Engineer: The starting design is a nanobody against the flagellar protein FliS from Planctomycetaceae.

The target sequence is: MSFAQQAYRRSTQTQWTRIDLLLALYAATERTLLAGAAAVEQNDLDQASAKAVHARKQLLAILEGVEPGPDGGADNIRRLLTFCHHCVNVNTSASWNDAARIIRTLKSAFEGVQDEARQLEAAGEIPSLDVTSRRAVVA

The nanobody sequence is: QVQLQESGGGLVQPGGSLRLSCAASGDTSNILLLGWYRQSPGKQRELVATIFSQGDTNHVYSVKGRFTISRENAKNAWYLQMNSLKPEDTGVYYCHAEFRGGGDSWGQGTQVTVSS

Computed backbone of the complex, before any changes:
């Protein structure tokens, strides 16, 4: 495979839809929370601390992407993310796992609208990633 | 542990409505999450609506605006109101509860068929 062919493949992979990037962020956050639970269970203080820093950044990134809407759904998501942050602060294996279950459930909700969201973006009703790449979190 | 039983499924014409009920037995004070999932033919089970419990407060989220989840604490039950039903809503609907600290329960599933 030529260098030009490899560069083209990388370019097309950066054109993921906004919903696909949101789902990837939720999946990464779920993995971080599960890893934090495992670190606490194993009494690995260094790893638990590292996962807590990472999880808080991910939760903040999700929160910053949640836009107010007319239906109140954004407020419910914000309250759940605040609860997840609290679970990380409690810092028990059980509380980390509770946060992970909440994030998985939110991810499942967006998976249920993934095809519709892709259709809206393809029709130009949602801006492409190239316009919002550094803050590409949507709700 | 908490046992869940669904009711209210059936056959309905497009545009119709159904109300699914989930009756819980046992102590529901430790529920973290409760909700409704569906499995359409040939698809994976997917979330339809959920309630997140925090103390005495319930936060609701529905994937589709045609569907509304509610909880009746006094009856230890929660409901899925489904309006403007479409053939694509056909599937088996399951109620689900997840508990603080771990563990979950599923109902047996109730069939919803939307067909003319």
């Amino acid at each position: 495979m030529s260098f030009a062919q490899q560069a083209y493949r990388r370019s097309t992979q950066t054109q993921w839809t906004r919903i696909d990037l949101l789902l990837a962020l939720y999946a990464a956050t779920e993995r971080t929370l599960l890893a934090g639970a495992a670190a606490v269970e194993q009494n690995d203080l260094d790893q638990a601390s590292a996962k807590a820093v990472h999880a808080r950044k991910q939760l903040l990134a999700i929160l910053e992407g949640v836009e107010p809407g007319p239906d109140g759904g954004a407020d419910n998501i914000r309250r759940l993310l605040t609860f997840c942050h609290h679970c990380v602060n409690v810092n028990t294996s059980a509380s980390w796992n509770d946060a992970a279950r909440i994030i998985r459930t939110l991810k499942s909700a967006f998976e249920g609208v993934q095809d519709e969201a892709r259709q809206l973006e393809a029709a130009g009703e949602i801006p492409s990633l190239d316009v919002t790449s550094r803050r590409a979190v949507v709700a | 542990q908490v046992q869940l039983q669904e009711s209210g499924g059936g056959l309905v014409q497009p545009g119709g409505s159904l109300r699914l009920s989930c009756a819980a037995s046992g102590d529901t004070s430790n529920i973290l999450l409760l909700g409704w999932y569906r499995q359409s033919p040939g698809k994976q089970r997917e979330l339809v609506a959920t309630i997140f419990s925090q103390g005495d407060t319930n936060h609701v989220y529905s994937v589709k605006g045609r569907f509304t989840i509610s909880r009746e604490n006094a009856k230890n039950a929660w409901y899925l109101q489904m309006n403007s039903l479409k053939p694509e809503d056909t599937g088996v609907y399951y109620c689900h509860a997840e508990f603080r600290g771990g563990g979950d329960s599923w109902g047996q599933g109730t069939q919803v068929t939307v067909s003319s």

How does it sit?

Analyst: All structures and effects on binding here are model predictions, with no assay behind them. Numbering is sequential along each chain, not an antibody scheme.

The nanobody lies across target helices. Its Leu32 and Leu33 in CDR1, with Thr50 and Phe52 in CDR2, cover a largely nonpolar patch formed by the target's Leu80, Phe83, Ile102, Thr105 and Leu106. Framework residues lie near target Ala109. In CDR3, Glu98 forms salt bridges with target Arg101 and Arg104, while the loop's backbone hydrogen-bonds to target Asp98 and Arg101.

Engineer: What does the replacement G102L in CDR3 do?

Analyst: It is predicted to be very harmful. The binder's Gly102 only grazes target Asp98 and Arg101, and with leucine the complex has no reliable placement. This glycine-rich turn may lack room for a bulky side chain.

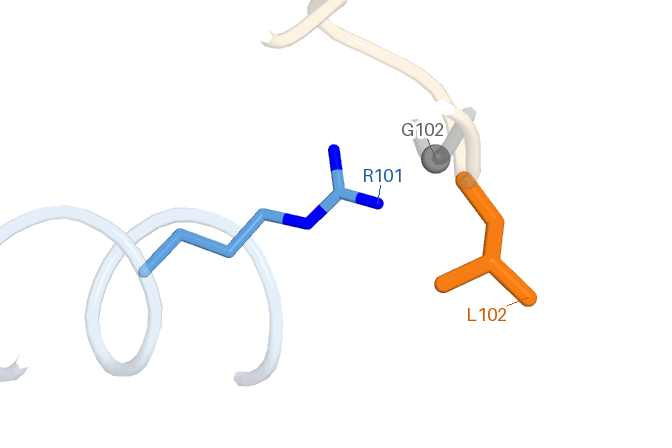
G102L is overlaid on the earlier pose near target Arg101, with the old side chain gray, the new one orange and target residues blue. Here and below, any dashes link polar atoms that lie close in one sampled model; the text counts only contacts that most of the models share.

Engineer: And E98D, in the same loop?

Analyst: The modelled interface is about as good as before. Glutamate reaches both target Arg101 and Arg104, while the shorter aspartate pairs only with Arg101. The second salt bridge seems dispensable, but the starting design remains the incumbent, our best so far.

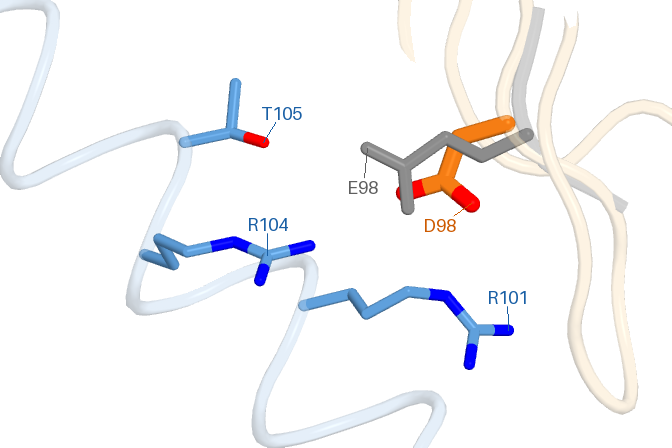
E98D is shown with target Arg101, Arg104 and Thr105.

Engineer: What about D56V in CDR2 together with G103T in CDR3?

Analyst: This design is expected to be a stronger binder and becomes the incumbent. The binder's Asp56 has no lasting contact, whereas valine rests against target Asn76 and Leu80. Thr103 gives up the glycine's backbone hydrogen bond to target Arg101.

The pose also shifts. Binder Tyr61 moves from target Ala109 to Val113 and Glu116, while binder His59 and Val63 let go of target Arg79 and Gly112, respectively. A nonpolar group beside target Leu80 is a plausible benefit, but neither replacement is tried alone.

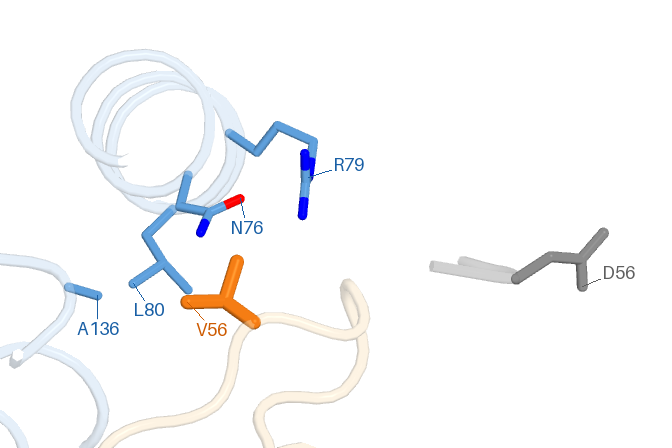
D56V is shown near target Asn76, Arg79 and Leu80, with the old binder overlaid on the new pose.

Engineer: How does V56R compare?

Analyst: The calculation strongly disfavors it. Valine's fit against target Asn76 and Leu80 gives way to an uncertain pose. A long, positive side chain probably suits neither that leucine nor the nearby target Arg79.

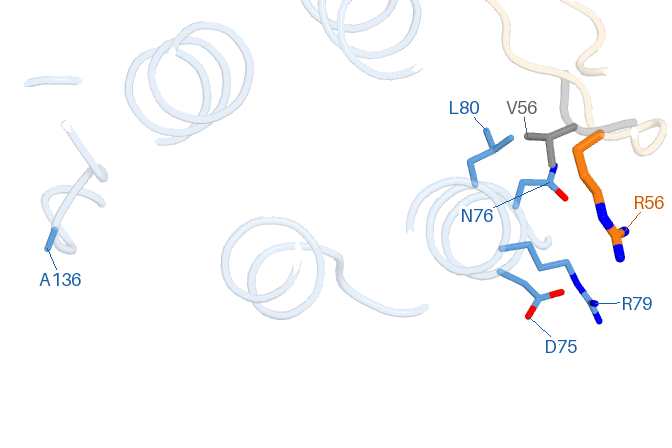
V56R is shown with target Asp75, Asn76, Arg79 and Leu80.

Engineer: Suppose CDR2 takes T50Y and F52N.

Analyst: The modelled interface deteriorates sharply. In the incumbent, Thr50 touches target Thr105, and Phe52 spans target Leu80, Ile102, Thr105 and Leu106. The new design finds no convincing arrangement. Tyrosine may crowd the helix, and asparagine removes a broad nonpolar surface, but their effects cannot be separated.

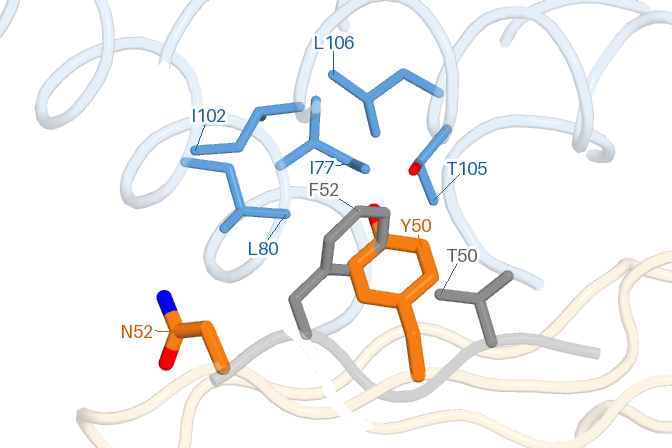
T50Y and F52N are shown among target Leu80, Ile102, Thr105 and Leu106.

Engineer: What happens with G102M?

Analyst: It is expected to be a much weaker binder. The glycine again just brushes target Asp98 and Arg101, and with methionine the model cannot settle on a pose. Methionine is more flexible than leucine, so their shared bulk is a likely problem.

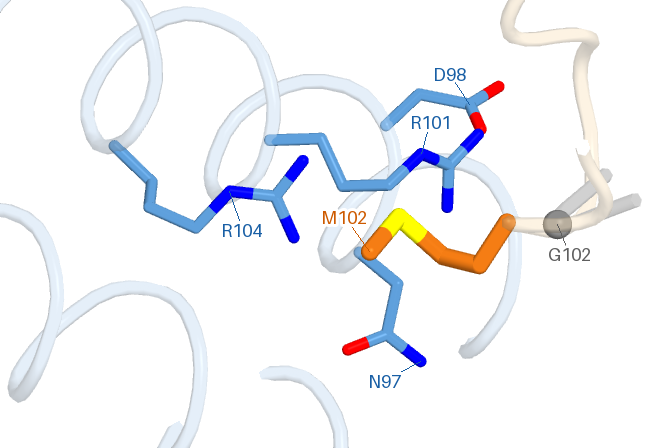
G102M is overlaid on the earlier pose near target Asp98, Arg101 and Arg104.

Engineer: And L33V in CDR1 combined with T50L?

Analyst: The pair is strongly disfavored by the calculation. The binder's Leu33 and Thr50 both lean on target Thr105, and no dependable complex emerges once they change. Shrinking one while enlarging the other may spoil the fit around that threonine, though either could be responsible.

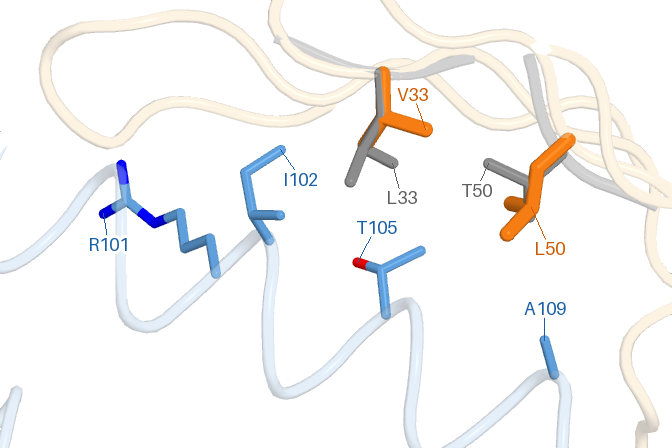
L33V and T50L are shown with target Arg101, Ile102, Thr105 and Ala109.

Engineer: What does N58I do in CDR2?

Analyst: The modelled interface improves, and this design becomes the incumbent. Asparagine only skims target Leu106 and Ala109, while isoleucine makes firm contact with Leu106. A hydrocarbon side chain presumably suits that nonpolar surface better than an amide.

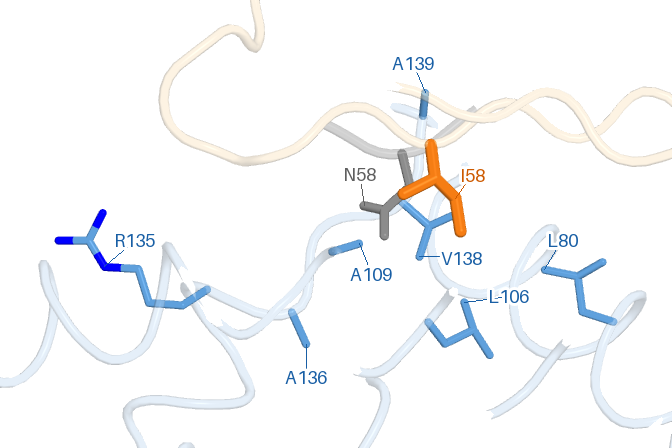
N58I is shown near target Leu80, Leu106 and Ala109.

Engineer: And I58D at that position?

Analyst: It is predicted to be severely harmful. Isoleucine lies against target Leu106, but aspartate leaves the pose unresolved. Putting a charge against a leucine probably costs water contacts without supplying a partner in return.

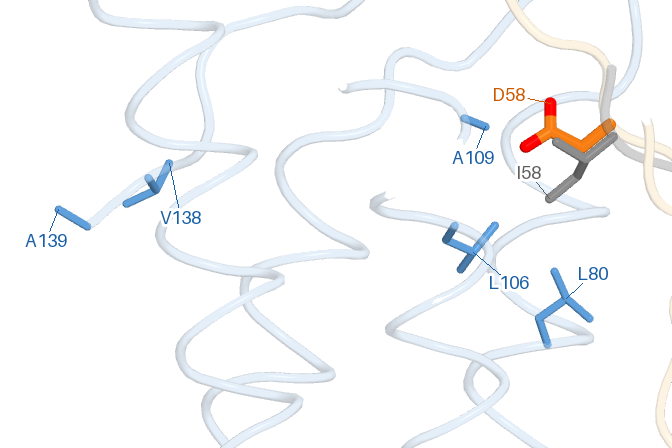
I58D is shown near target Leu80, Leu106 and Ala109.

Engineer: How does L33I fare?

Analyst: The calculation favors it, making it the new incumbent. By now the binder's Leu33 makes only glancing contact with target Arg101 and Thr105. Isoleucine engages both, plus target Ile102, although binder Ile58 loses its contact with target Leu106. The two side chains are the same size, so branching nearer the backbone probably gives a better fit.

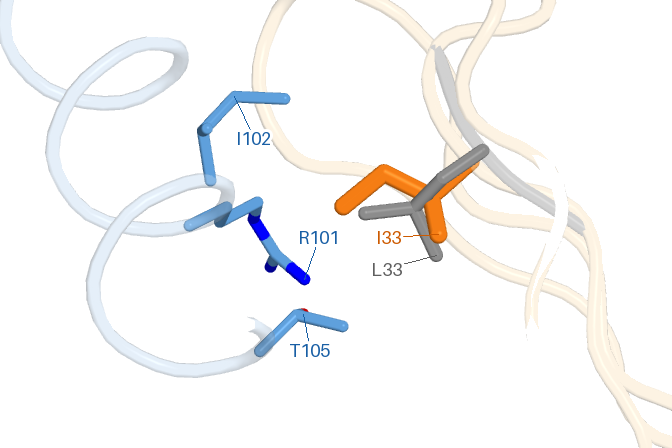
L33I is shown with target Arg101, Ile102 and Thr105.

Engineer: What about G102S?

Analyst: It is predicted to be harmless, with no real gain, so the incumbent stays. The binder's Gly102 now makes a backbone hydrogen bond to target Arg101, while serine sits only loosely by target Asp98 and Arg101. Together with leucine and methionine, this suggests the position needs to be small but need not be glycine.

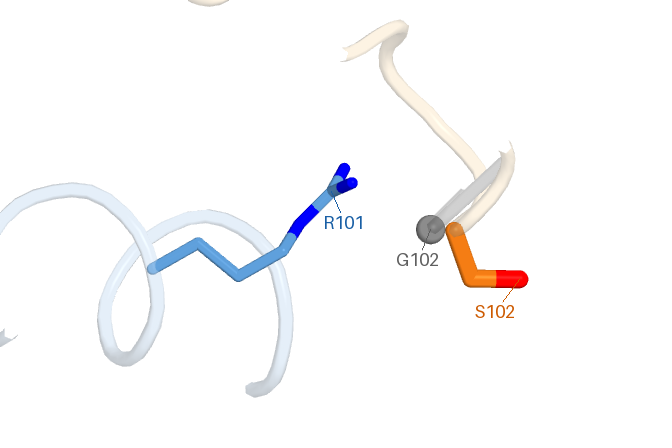
G102S is shown beside target Arg101.

Engineer: What does I33A change?

Analyst: That design is expected to be a weaker binder. Isoleucine meets target Arg101, Ile102 and Thr105, and alanine holds none of them consistently. A lone methyl group is probably too short to fill the space.

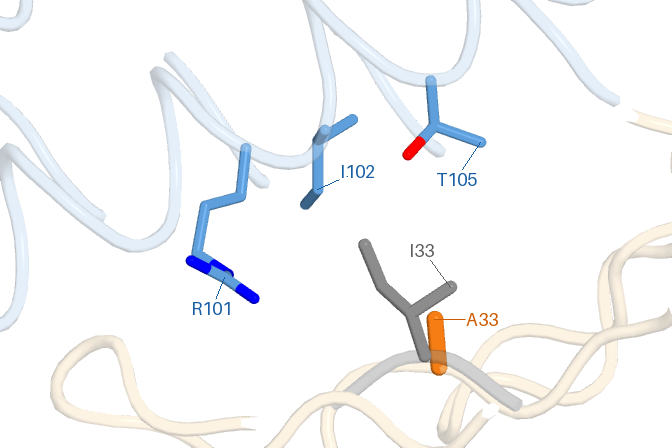
I33A is shown with target Arg101, Ile102 and Thr105.

Engineer: And L32A next door?

Analyst: The modelled interface deteriorates. Leucine contacts target Phe83, Asp98, Arg101 and Ile102, while alanine keeps only Arg101. As the pose shifts, binder Ile33 loses target Ile102 and Thr105, and binder Leu47 loses target Ser108. A new backbone hydrogen bond from binder Thr57 to target Asn76 does not compensate. Leu32 appears to position its neighbors as well as make contacts.

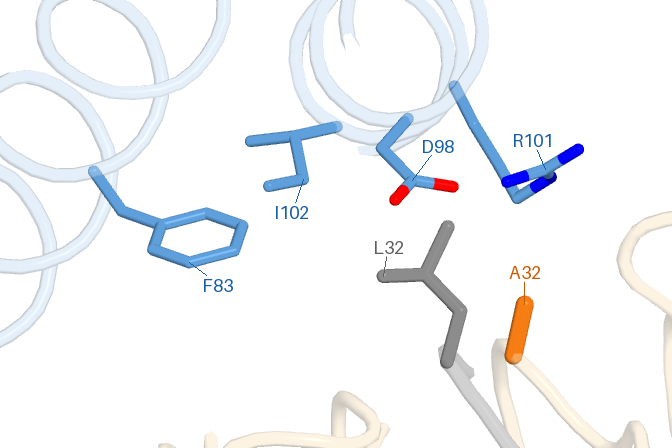
L32A is shown with target Phe83, Asp98, Arg101 and Ile102.

Engineer: How about Q54V in CDR2?

Analyst: The calculation is indifferent, and the incumbent stands. Both glutamine and valine touch target Phe83, and the valine design adds a backbone hydrogen bond to target Arg79. The contacts do not explain why that brings no gain.

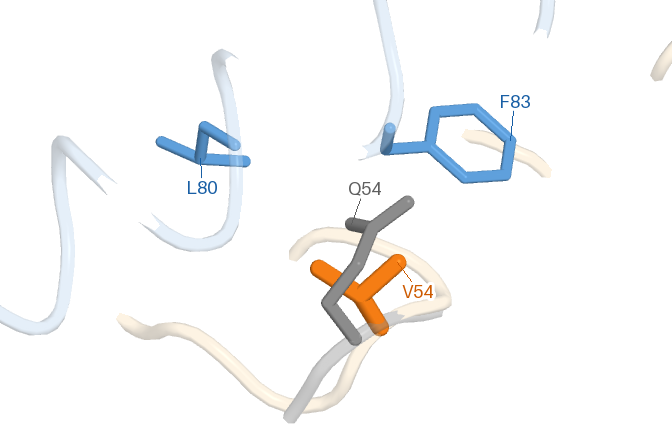
Q54V is shown near target Leu80 and Phe83.

Engineer: And F99I in CDR3?

Analyst: The modelled interface holds about level, so it is not adopted. Phenylalanine has no persistent target contact, and isoleucine hydrogen-bonds to target Arg101 only through its backbone. The side chain seems to matter little here.

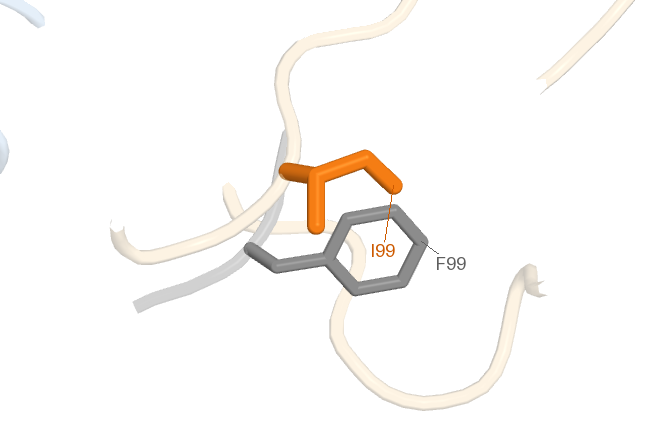
F99I is shown with no target residue close enough to draw.

Engineer: What if F52Q is paired with G102S?

Analyst: The combination is predicted to be harmful. Of phenylalanine's target partners, glutamine keeps Leu80 and loses Ile102, Thr105 and Leu106. Binder Ser102 retains the backbone bond to target Arg101. Binder Ile33 and Gln54 also lose target Thr105 and Phe83, respectively. New contacts from binder Thr57 to target Asn76, and from binder Ile58 to target Leu80 and Leu106, do not offset this. Since G102S alone is neutral, losing the ring is the likely cause.

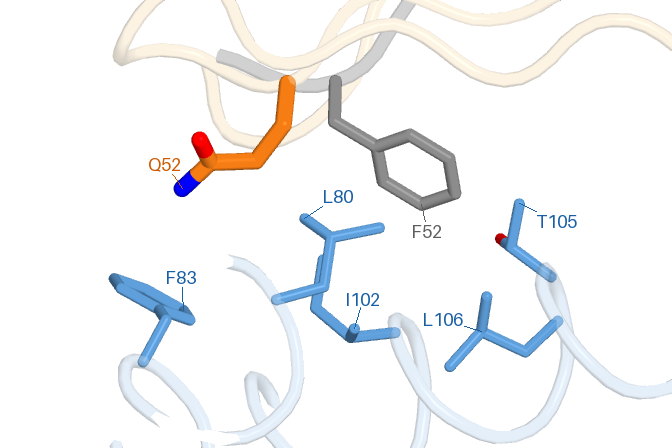
F52Q is shown among target Leu80, Phe83, Ile102, Thr105 and Leu106.

Engineer: And F52L alone?

Analyst: It is disfavored by the calculation. Leucine keeps target Leu80, Ile102 and Thr105 but misses Leu106, and binder Val60 loses target Ala109. Being nonpolar is apparently not enough, and the ring's reach seems to count.

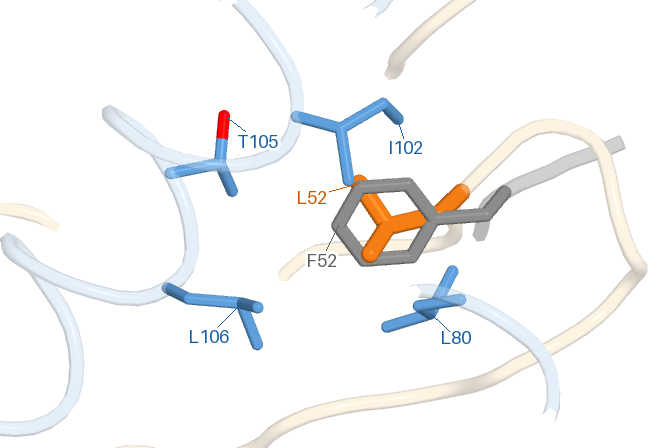
F52L is shown with target Leu80, Ile102, Thr105 and Leu106.

Engineer: Which design is best overall?

Analyst: The one carrying L33I, D56V, N58I and G103T. It is expected to be a much stronger binder than the start, though confidence in its modelled interface is only moderate.

Its sequence is: QVQLQESGGGLVQPGGSLRLSCAASGDTSNILILGWYRQSPGKQRELVATIFSQGVTIHVYSVKGRFTISRENAKNAWYLQMNSLKPEDTGVYYCHAEFRGGTDSWGQGTQVTVSS

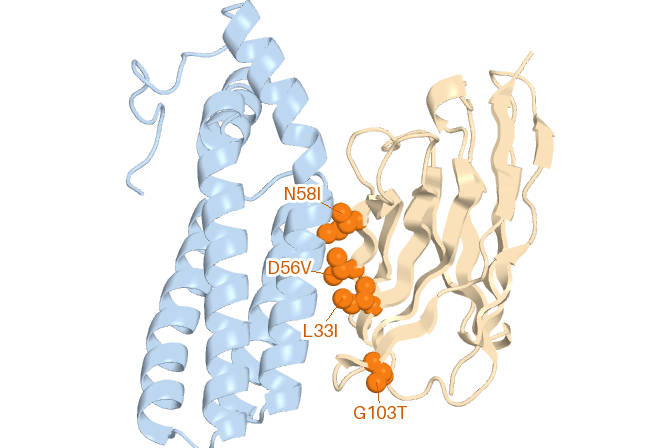
The whole final complex shows the target in pale blue and the binder in pale orange, with side chains that differ from the start as orange spheres.

Engineer: So what does this target want from a binder?

Analyst: The predictions favor close nonpolar coverage of the target's Leu80, Phe83, Ile102, Thr105 and Leu106. On the binder, that means leucine at 32, isoleucine at 33 and phenylalanine at 52, with Val56 and Ile58 alongside. Glutamate or aspartate at binder position 98 pairs with target Arg101, and binder position 102 does best with glycine or serine. Binder positions 54 and 99 tolerate the replacements tried.

They disfavor trimming the binder's side chains at 32, 33 or 52, placing arginine at 56 or aspartate at 58, and adding bulk at 102. Keeping binder Thr50 is the cautious choice, since larger residues there appear only in strongly disfavored pairs.